User: This site poses a mixed problem. Greasy leucines and a valine on target strands sit beside a helix, with acidic and basic side chains scattered around them. A binder has to cover the grease without burying a charge that has no partner. The target is a DUF1108 family protein, and the binder is a nanobody, with residues counted straight along each chain.

Target sequence: MYYKTGDVCQKIINVDGFDFRLRVKKRAYSVEIVVLDPERNSIDGLLVSDENDLYTALDILKQTIYEWIEFNTDEQDKLINLIMK

Starting nanobody, our first parent: QVQLVESGGGLVQPGGSLRLSCAASGFIEGINSMGWYRQAPGKQRELVARFKSNGSKNYADSVKGRFTISGDNAKNTVYLQMNSLKPEDTAVYYCNAVASGAGYPGLSRLYWGQGTQVTVSS

This is the structural model for those sequences.
């Protein structure tokens, strides 16, 4: 997918019940890709200056999303266990 | 996960000054540049100033002569001295860092802070 310099695109992606935001901005010689969690905190970002590395960039960001989910699901389980005592 | 933490924002009158600071919550290896962006309500986030590891500095035209970026890349810190503030400088200011991409020369790691509010109002 090709973007003009200065273009900003955001897409909400649902992964395992959590809504993340993927923010893509075209720079003059690169593409900025930032992942935002459901509370709109930036949890990862990459600047892609070689389009041959785009799939690697997406794989890195996907791993971050799954690590976030694992951490936040574990915290919910801890709270539930405390309450159910 | 390492985050950038901004400080120094606040409310000032037109013509006033503020100094923003930014530091990493942990160690970031291979920082190539650090900078400040800002975003006003309903507007896109825009570059304000950038400090590169080679010592060069870039400014948006709207702040040249009024704002000064400085930093110490070895300490993963960056500062923004903002003088002669105007109401149009009102925004959330975000710190940004760009670092080497862990063995992928076509990638760089991109770090953002949570933002600090600057309000210029009489």
């Amino acid at each position: 997918m090709y973007y003009k310099t200065g273009d900003v695109c955001q897409k909400i992606i649902n992964v395992d019940g959590f809504d993340f935001r993927l923010r893509v901005k075209k720079r003059a010689y690169s593409v900025e890709i930032v992942v935002l969690d459901p509370e709109r905190n930036s949890i990862d970002g990459l600047l892609v200056s070689d389009e041959n590395d785009l799939y690697t960039a997406l794989d890195i960001l996907k791993q971050t999303i799954y690590e976030w989910i694992e951490f936040n699901t574990d915290e919910q389980d801890k709270l539930i266990n405390l309450i159910m005592k | 996960q390492v985050q950038l933490v901004e400080s120094g924002g606040g409310l000032v009158q037109p013509g006033g000054s503020l100094r923003l600071s930014c530091a990493a919550s942990g160690f970031i290896e291979g920082i190539n540049s650090m900078g400040w962006y800002r975003q006003a309500p309903g507007k896109q986030r825009e570059l304000v100033a950038r400090f590169k590891s080679n010592g060069s500095k870039n400014y948006a035209d709207s702040v040249k002569g009024r704002f000064t970026i400085s930093g110490d890349n070895a300490k993963n810190t960056v500062y923004l001295q903002m003088n002669s503030l105007k109401p149009e400088d009102t925004a959330v200011y975000y710190c940004n860092a760009v670092a080497s991409g862990a063995g992928y020369p076509g990638l760089s790691r991109l770090y953002w802070g949570q933002g600090t509010q600057v309000t210029v109002s009489s």

What holds the two together at the outset?

Model: Mostly CDR3, the nanobody's longest loop. Its L107 sits against the target's V48, D53 and A57, and its L110 against E32, G45 and L46. Backbone hydrogen bonds run from binder G106, S108 and L110 to the target's S49, L47 and G45. Y104 leans on T56, and framework Y37 hydrogen-bonds to R27. Bear in mind that these structures are modelled, and so is every verdict on binding; nothing here has been measured.

User: Would G106L with R109G, both in CDR3, hurt how this binder sticks to the target?

Model: No, the predicted effect is negligible, so the parent stays. G106 gives up its backbone hydrogen bonds to the target's S49 and D53, and L106 finds no lasting contact. R109 only grazed G45 and L46, and G109 does little more at L47. The whole binder also settles in a different pose, so this says little about either position in the original one.

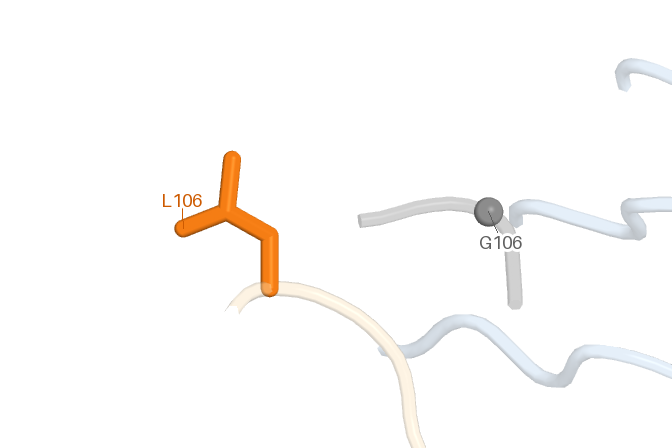
G106L, with the old side chain in gray and the new one in orange; no target residue is close enough to be drawn. Only one of the repeated predictions is pictured each time, with dashes for its possible hydrogen bonds; the text counts only contacts that most of the models share.

User: Does the CDR3 pair L107N and L110E cost us anything in binding to the target?

Model: Yes, a large loss is predicted, and the parent is kept. Both leucines cover greasy surface, L107 at V48 and A57, L110 at L46. With the mutations, the model finds no placement it can trust. A likely reason is that polar N107 and charged E110 suit that surface poorly, E110 all the more because the target's own acidic E32 is close by. The two changes can't be separated.

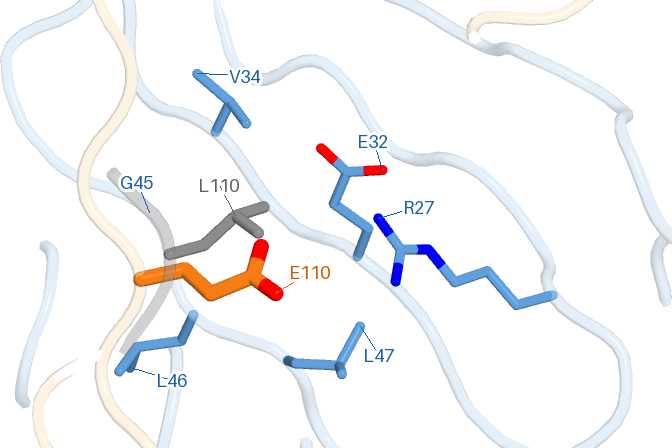
L110E beside the target's R27, E32, V34, G45, L46 and L47.

User: I would like to ask, if you don't mind, whether Y104F, L107F and S108E together, all in CDR3, are bad news for the binding.

Model: Yes, they're plainly bad news by prediction, and the parent stands. Yet the contacts look fuller: F104 and F107 both reach the target's I60, and E108 keeps its backbone hydrogen bond with L47 while its side chain lies on that leucine. Contacts alone don't explain the loss. A charged E108 against greasy L47 may be part of it.

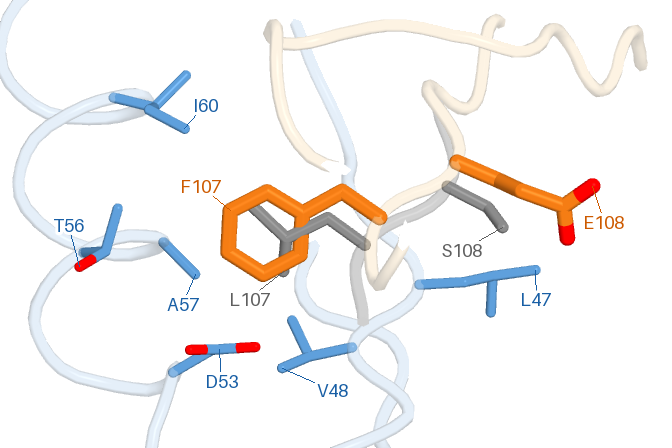
L107F and S108E beside the target's L47, V48, D53, T56, A57 and I60.

User: Would G106R plus L110W hurt how this binder sticks to the target?

Model: Yes, it's predicted to hurt badly, so we stay with the parent. G106 was bonding through its backbone to S49 and D53, and L110 was tucked against E32, G45 and L46. The variant has no reliable pose. Tryptophan may simply be too bulky for the space leucine filled, but R106 arrives at the same time and could share the blame.

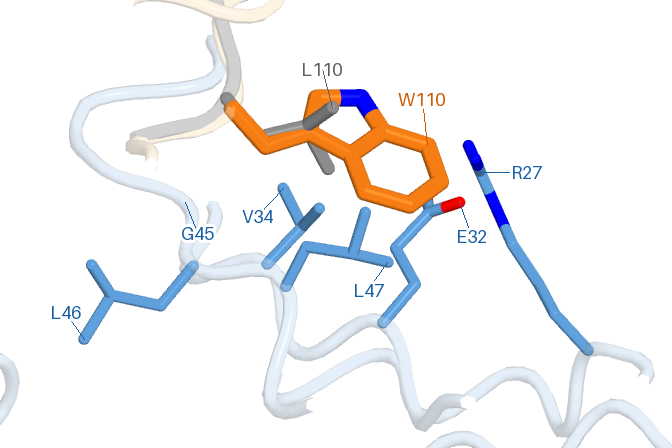
L110W, laid onto the earlier design's pose, beside the target's R27, E32, V34, G45, L46 and L47.

User: Does a triple variant, R50E in CDR2 with R109T and L110N in CDR3, cost us anything in binding?

Model: Yes, much of the predicted binding is lost, and the parent carries on. R50 had no steady contact and R109 only a glancing one, whereas L110 was a real anchor on the target's L46 and G45. No dependable pose remains. Short, polar N110 probably covers the grease poorly, though the other two mutations aren't cleared.

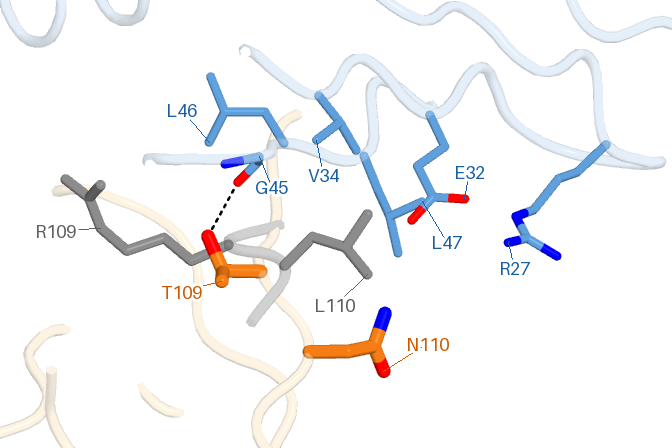
L110N and R109T beside the target's R27, E32, V34, G45, L46 and L47.

User: May I ask whether R50I, P105K and L110A are bad news for the binding of the binder?

Model: Yes, very bad news in the modelling; the parent is unchanged. R50 touched nothing steadily and P105 merely brushed the target's S49. L110 again had the most to lose, and again the pose falls apart. Alanine is greasy but small, so it likely leaves much of leucine's contact with L46 unfilled. That remains an inference, since three mutations moved together.

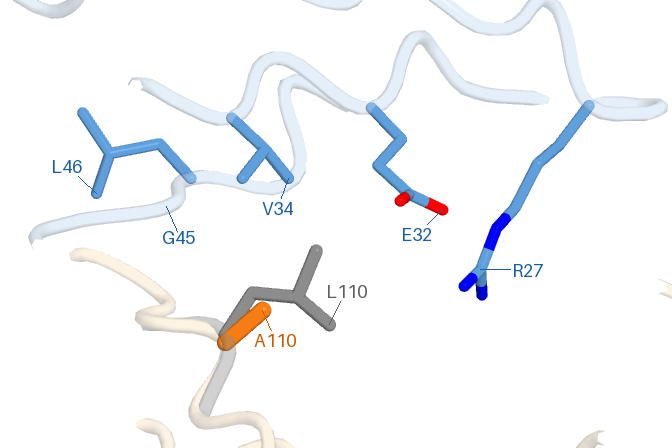
L110A, laid onto the earlier design's pose, beside the target's R27, E32, V34, G45 and L46.

User: Would R50Q, S108A and L110Y hurt how this binder sticks to the target?

Model: Yes, severe harm is predicted, and the parent holds its place. S108 met the target's L47 through its backbone, and L110 covered E32, G45 and L46. Neither arrangement survives with any confidence. Tyrosine is bulkier than leucine and carries a polar hydroxyl, which may not suit this spot, but nothing here isolates it from S108A or R50Q.

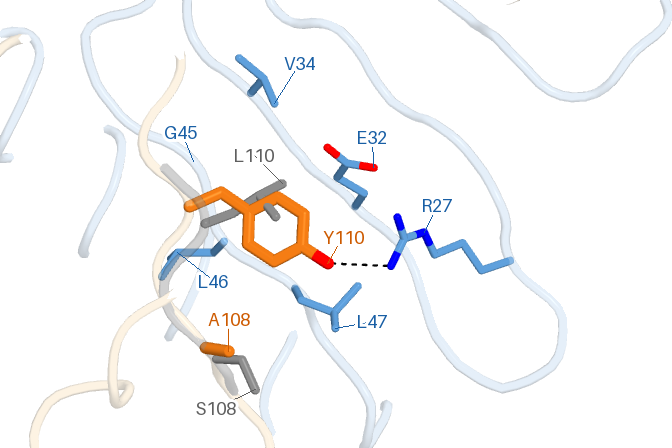
L110Y and S108A beside the target's R27, E32, V34, G45, L46 and L47.

User: Does swapping in R50T, G106P and L110V cost us anything?

Model: No real cost; predicted binding holds about level, so the parent isn't replaced. V110 keeps the backbone hydrogen bond with the target's G45 and still covers E32 and G45, trading L46 for L47. P106 loses the links to S49 and D53, while neighbouring P105 picks up T56 as Y104 lets it go. Valine is compact and greasy, which probably helps it stand in for leucine.

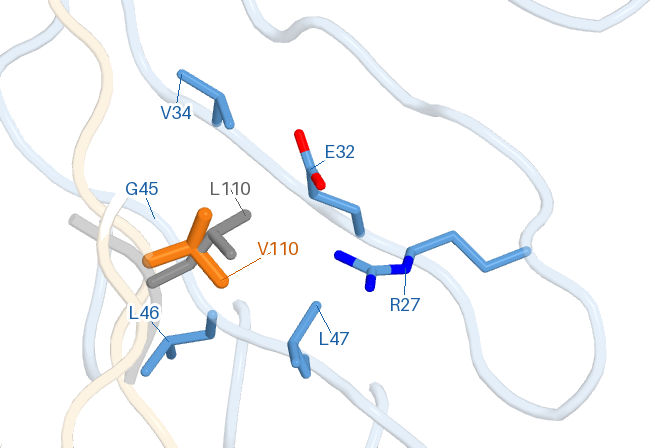
L110V beside the target's R27, E32, V34, G45, L46 and L47.

User: I'd like to ask whether I28T in CDR1, with L107I and L110M in CDR3, is bad news for the binding.

Model: No, it's good news: a plain predicted gain, and this variant becomes the parent. I107 now reaches the target's L46, T56 and I60 as well as D53 and A57, giving up V48. M110 keeps G45 and E32 and shifts from L46 to L47. Residue 28 touches nothing before or after. Broader greasy cover from I107 may account for the gain, but the mutations weren't tested apart.

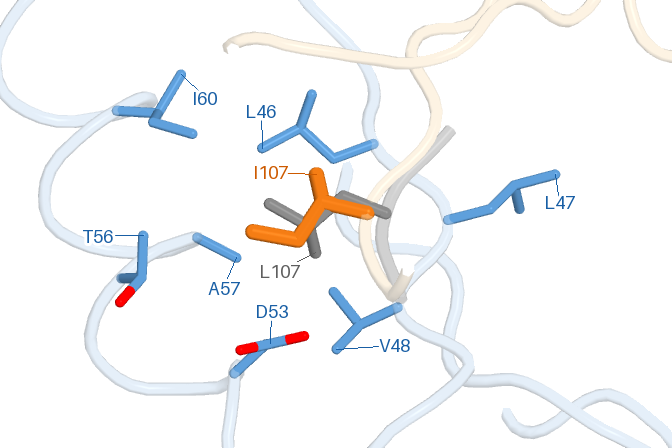
L107I beside the target's L46, L47, V48, D53, T56, A57 and I60.

User: From that new parent, would N32L in CDR1, with I107L and M110I, hurt how the binder sticks?

Model: Yes, it's predicted to be plainly worse, and the parent stays. L107 returns to V48, D53 and A57, dropping the target's L46, T56 and I60. I110 holds everything M110 did and adds L46, and residue 32 has no steady contact either way. The reduced reach at 107 may matter, but the contacts give only a partial account.

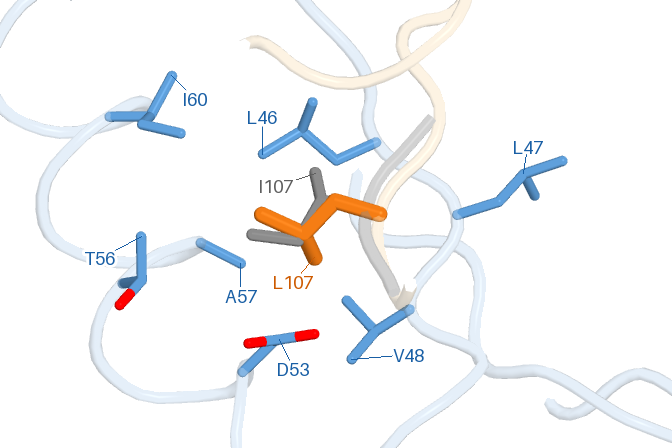
I107L beside the target's L46, L47, V48, D53, T56, A57 and I60.

User: Does I107W with S108P cost us anything in binding to the target?

Model: No cost is predicted, but no gain either, so the parent remains. The binder takes up a different pose, in which W107 leaves the helix and lies over E32, V34, S42, D44, G45 and L46. P108 still makes the backbone hydrogen bond with L47. So the large aromatic is accommodated by moving, which doesn't show that it fits where I107 sat.

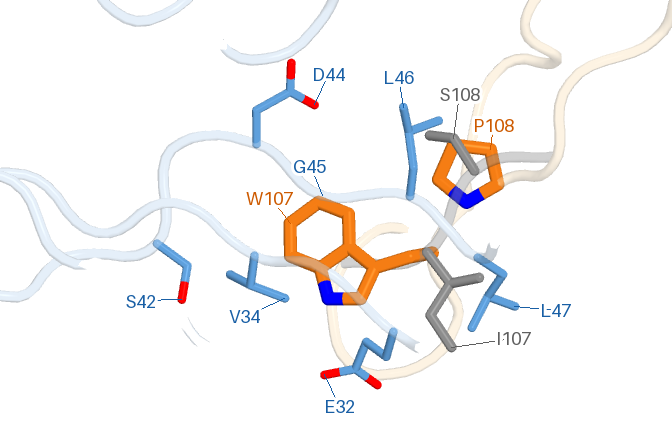
I107W and S108P beside the target's E32, V34, S42, D44, G45, L46 and L47.

User: Might I ask whether V98E, Y104R and S108L, all in CDR3, are bad news for the binding?

Model: No, they're very good news: a large predicted improvement, and the new parent. V98 lay on the target's L47; E98 still does, and adds a salt bridge with R27. R104 keeps Y104's contact with T56 and pairs with D53. L108 retains the backbone bond to L47 and now covers its side chain too. Matching opposite charges and adding grease at L47 plausibly both help, in shares we can't assign.

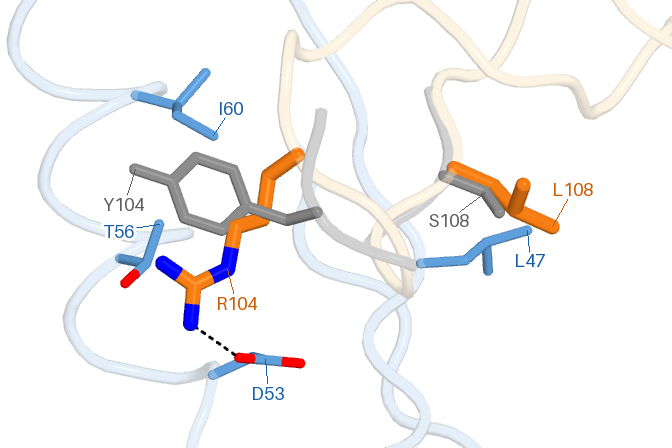
S108L and Y104R beside the target's L47, D53, T56 and I60.

User: Would E98W and L108F now hurt how this binder sticks to the target?

Model: Yes, badly, according to the prediction, so the parent is retained. W98 spreads over E32, G45, L46 and L47 but gives up the salt bridge with R27. F108 keeps both its bond to L47 and its packing there. Nearby, I107 loses T56 and M110 swaps E32 for V34. Losing the charge pair with R27 is a reasonable suspect, although F108 came along with it.

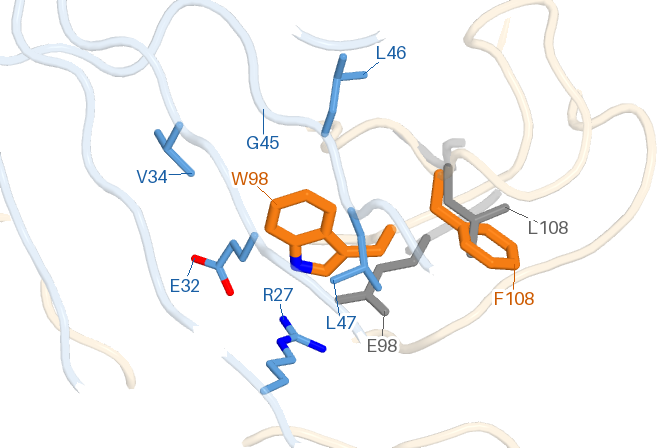
E98W and L108F beside the target's R27, E32, V34, G45, L46 and L47.

User: Does G106A with R109T cost us anything?

Model: Yes, a great deal of predicted binding goes, and the parent survives. In this parent, R109 forms a salt bridge with the target's D44 and lies along L46, while G106 makes only light contact. The variant has no trustworthy pose. Threonine carries no charge to offer D44, which probably hurts, but G106A can't be ruled out.

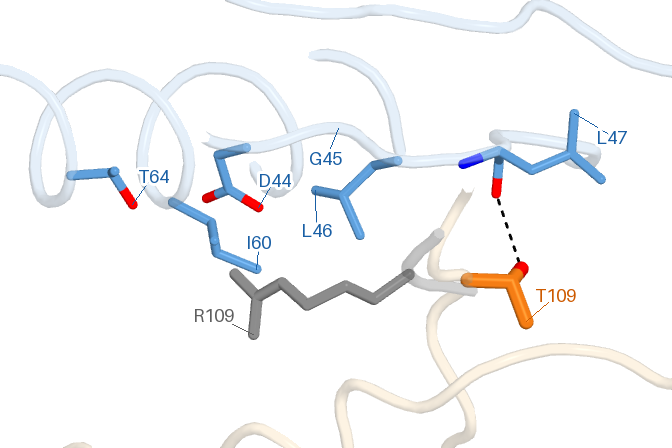
R109T beside the target's D44, G45, L46, L47, I60 and T64.

User: If you don't mind my asking, is R50W in CDR2 with I107D in CDR3 bad news for the binding?

Model: Yes, it's seriously bad news in the model, and the parent is kept. I107 was lying on L46, D53, T56 and A57; R50 merely sat near the target's like-charged R27. The pose is lost. D107 would put a negative charge among greasy residues and beside the target's acidic D53, a likely cause, with R50W an untested accomplice.

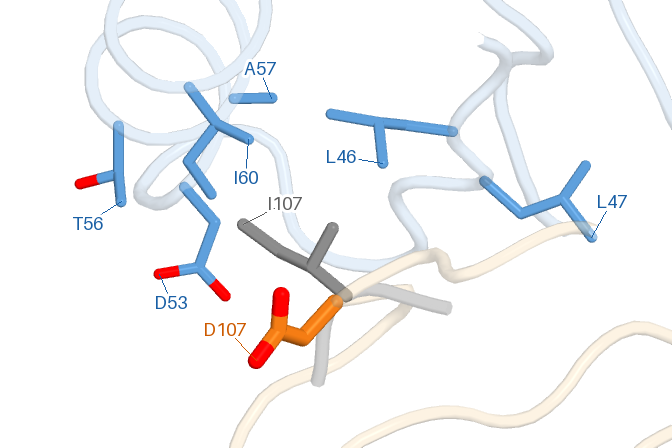
I107D, laid onto the earlier design's pose, beside the target's L46, L47, D53, T56, A57 and I60.

User: Would R104H, R109K and M110H hurt how this binder sticks to the target?

Model: Yes, strongly, by prediction; the parent doesn't change. R104 was paired with D53, R109 with D44, and M110 was covering E32 and G45. No confident placement is left. K109 keeps its positive charge, so the likelier trouble is polar H110 in place of greasy methionine, or the weaker charge of H104. The variant can't say which.

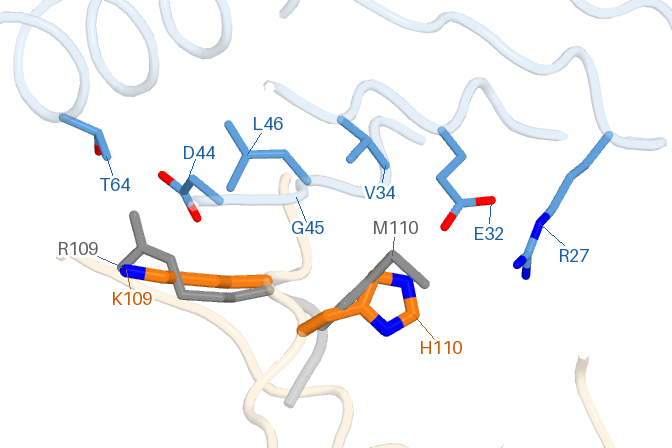
R109K and M110H beside the target's R27, E32, V34, D44, G45, L46 and T64.

User: Does G101I with I107V, both in CDR3, cost us anything in binding?

Model: No, it gains: predicted binding is plainly better, and this variant becomes the parent. V107 keeps L46, T56 and A57 and exchanges D53 for V48. I101, where glycine touched nothing, just grazes L46 and I60. R104 drops its salt bridge with D53 and lies on I60 instead. The extra greasy contact may outweigh that lost pair, but the contacts don't settle it.

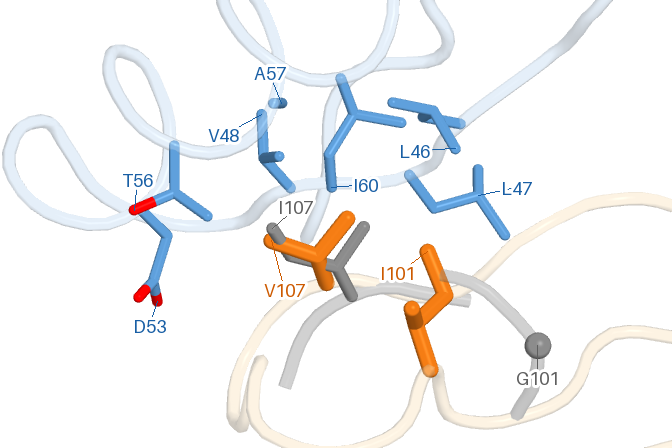
I107V and G101I beside the target's L46, L47, V48, D53, T56, A57 and I60.

User: And may I ask whether V107L, L108Q and M110Q are bad news for the binding?

Model: Neither good nor bad; the prediction is about level, so the parent stays. L107 keeps L46 and A57 but loses V48 and T56. Q108 and Q110 hold their backbone bonds to L47 and G45 and much of their packing. R104 regains its salt bridge with D53, which may offset what is lost. Glutamine is polar but uncharged and fairly long, so it can still lie along the surface.

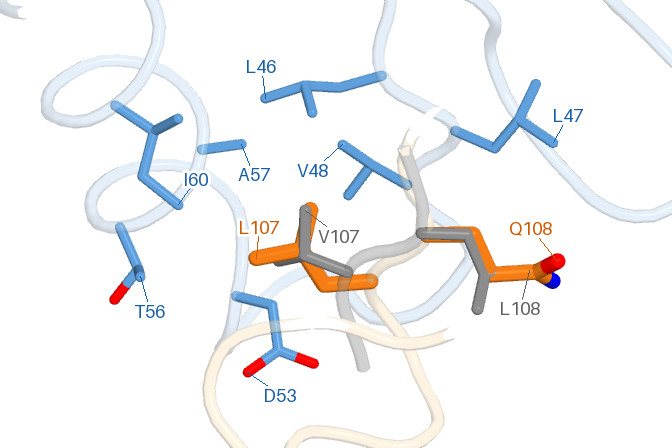
V107L and L108Q beside the target's L46, L47, V48, D53, T56, A57 and I60.

User: So which design comes out on top, and what does this target want from a binder?

Model: The best is the parent we just kept, the one that gained G101I and I107V. It is predicted to bind far better than the starting nanobody.

Final sequence: QVQLVESGGGLVQPGGSLRLSCAASGFTEGINSMGWYRQAPGKQRELVARFKSNGSKNYADSVKGRFTISGDNAKNTVYLQMNSLKPEDTAVYYCNAEASIAGRPGVLRMYWGQGTQVTVSS

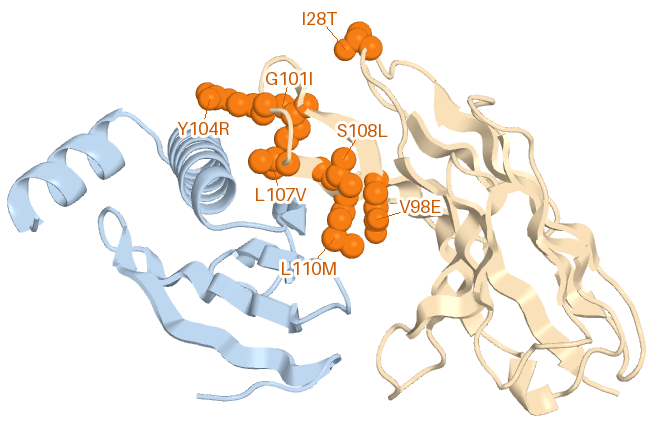
The whole final complex, target in pale blue and binder in pale orange, with the side chains that differ from the start as orange spheres.

The predictions favor a CDR3 that covers grease and answers charge. At 107, facing the target's L46, V48, T56 and A57, they favor a medium-sized greasy residue: valine and isoleucine appear in the improved variants, leucine is workable, and the variants with asparagine or aspartate fail. At 110, beside E32 and G45, methionine does best, with valine and, in one background, glutamine holding level. Variants with alanine, asparagine, histidine, glutamate or a large aromatic there all fare far worse, always with other mutations present.

At 108, the backbone bond to L47 persists through many side chains. Leucine belongs to the best design and glutamine is tolerated, while glutamate is a doubtful choice. For charge, the predictions favor an acid at 98 facing R27 and an arginine at 109 facing D44. Arginine at 104 also looks useful, though its pairing with D53 seems optional, since the best design lacks it. What to avoid is a negative charge at 107 or 110, or giving up the partners of R27 and D44. Because most mutations came in groups, these are leanings to test one at a time.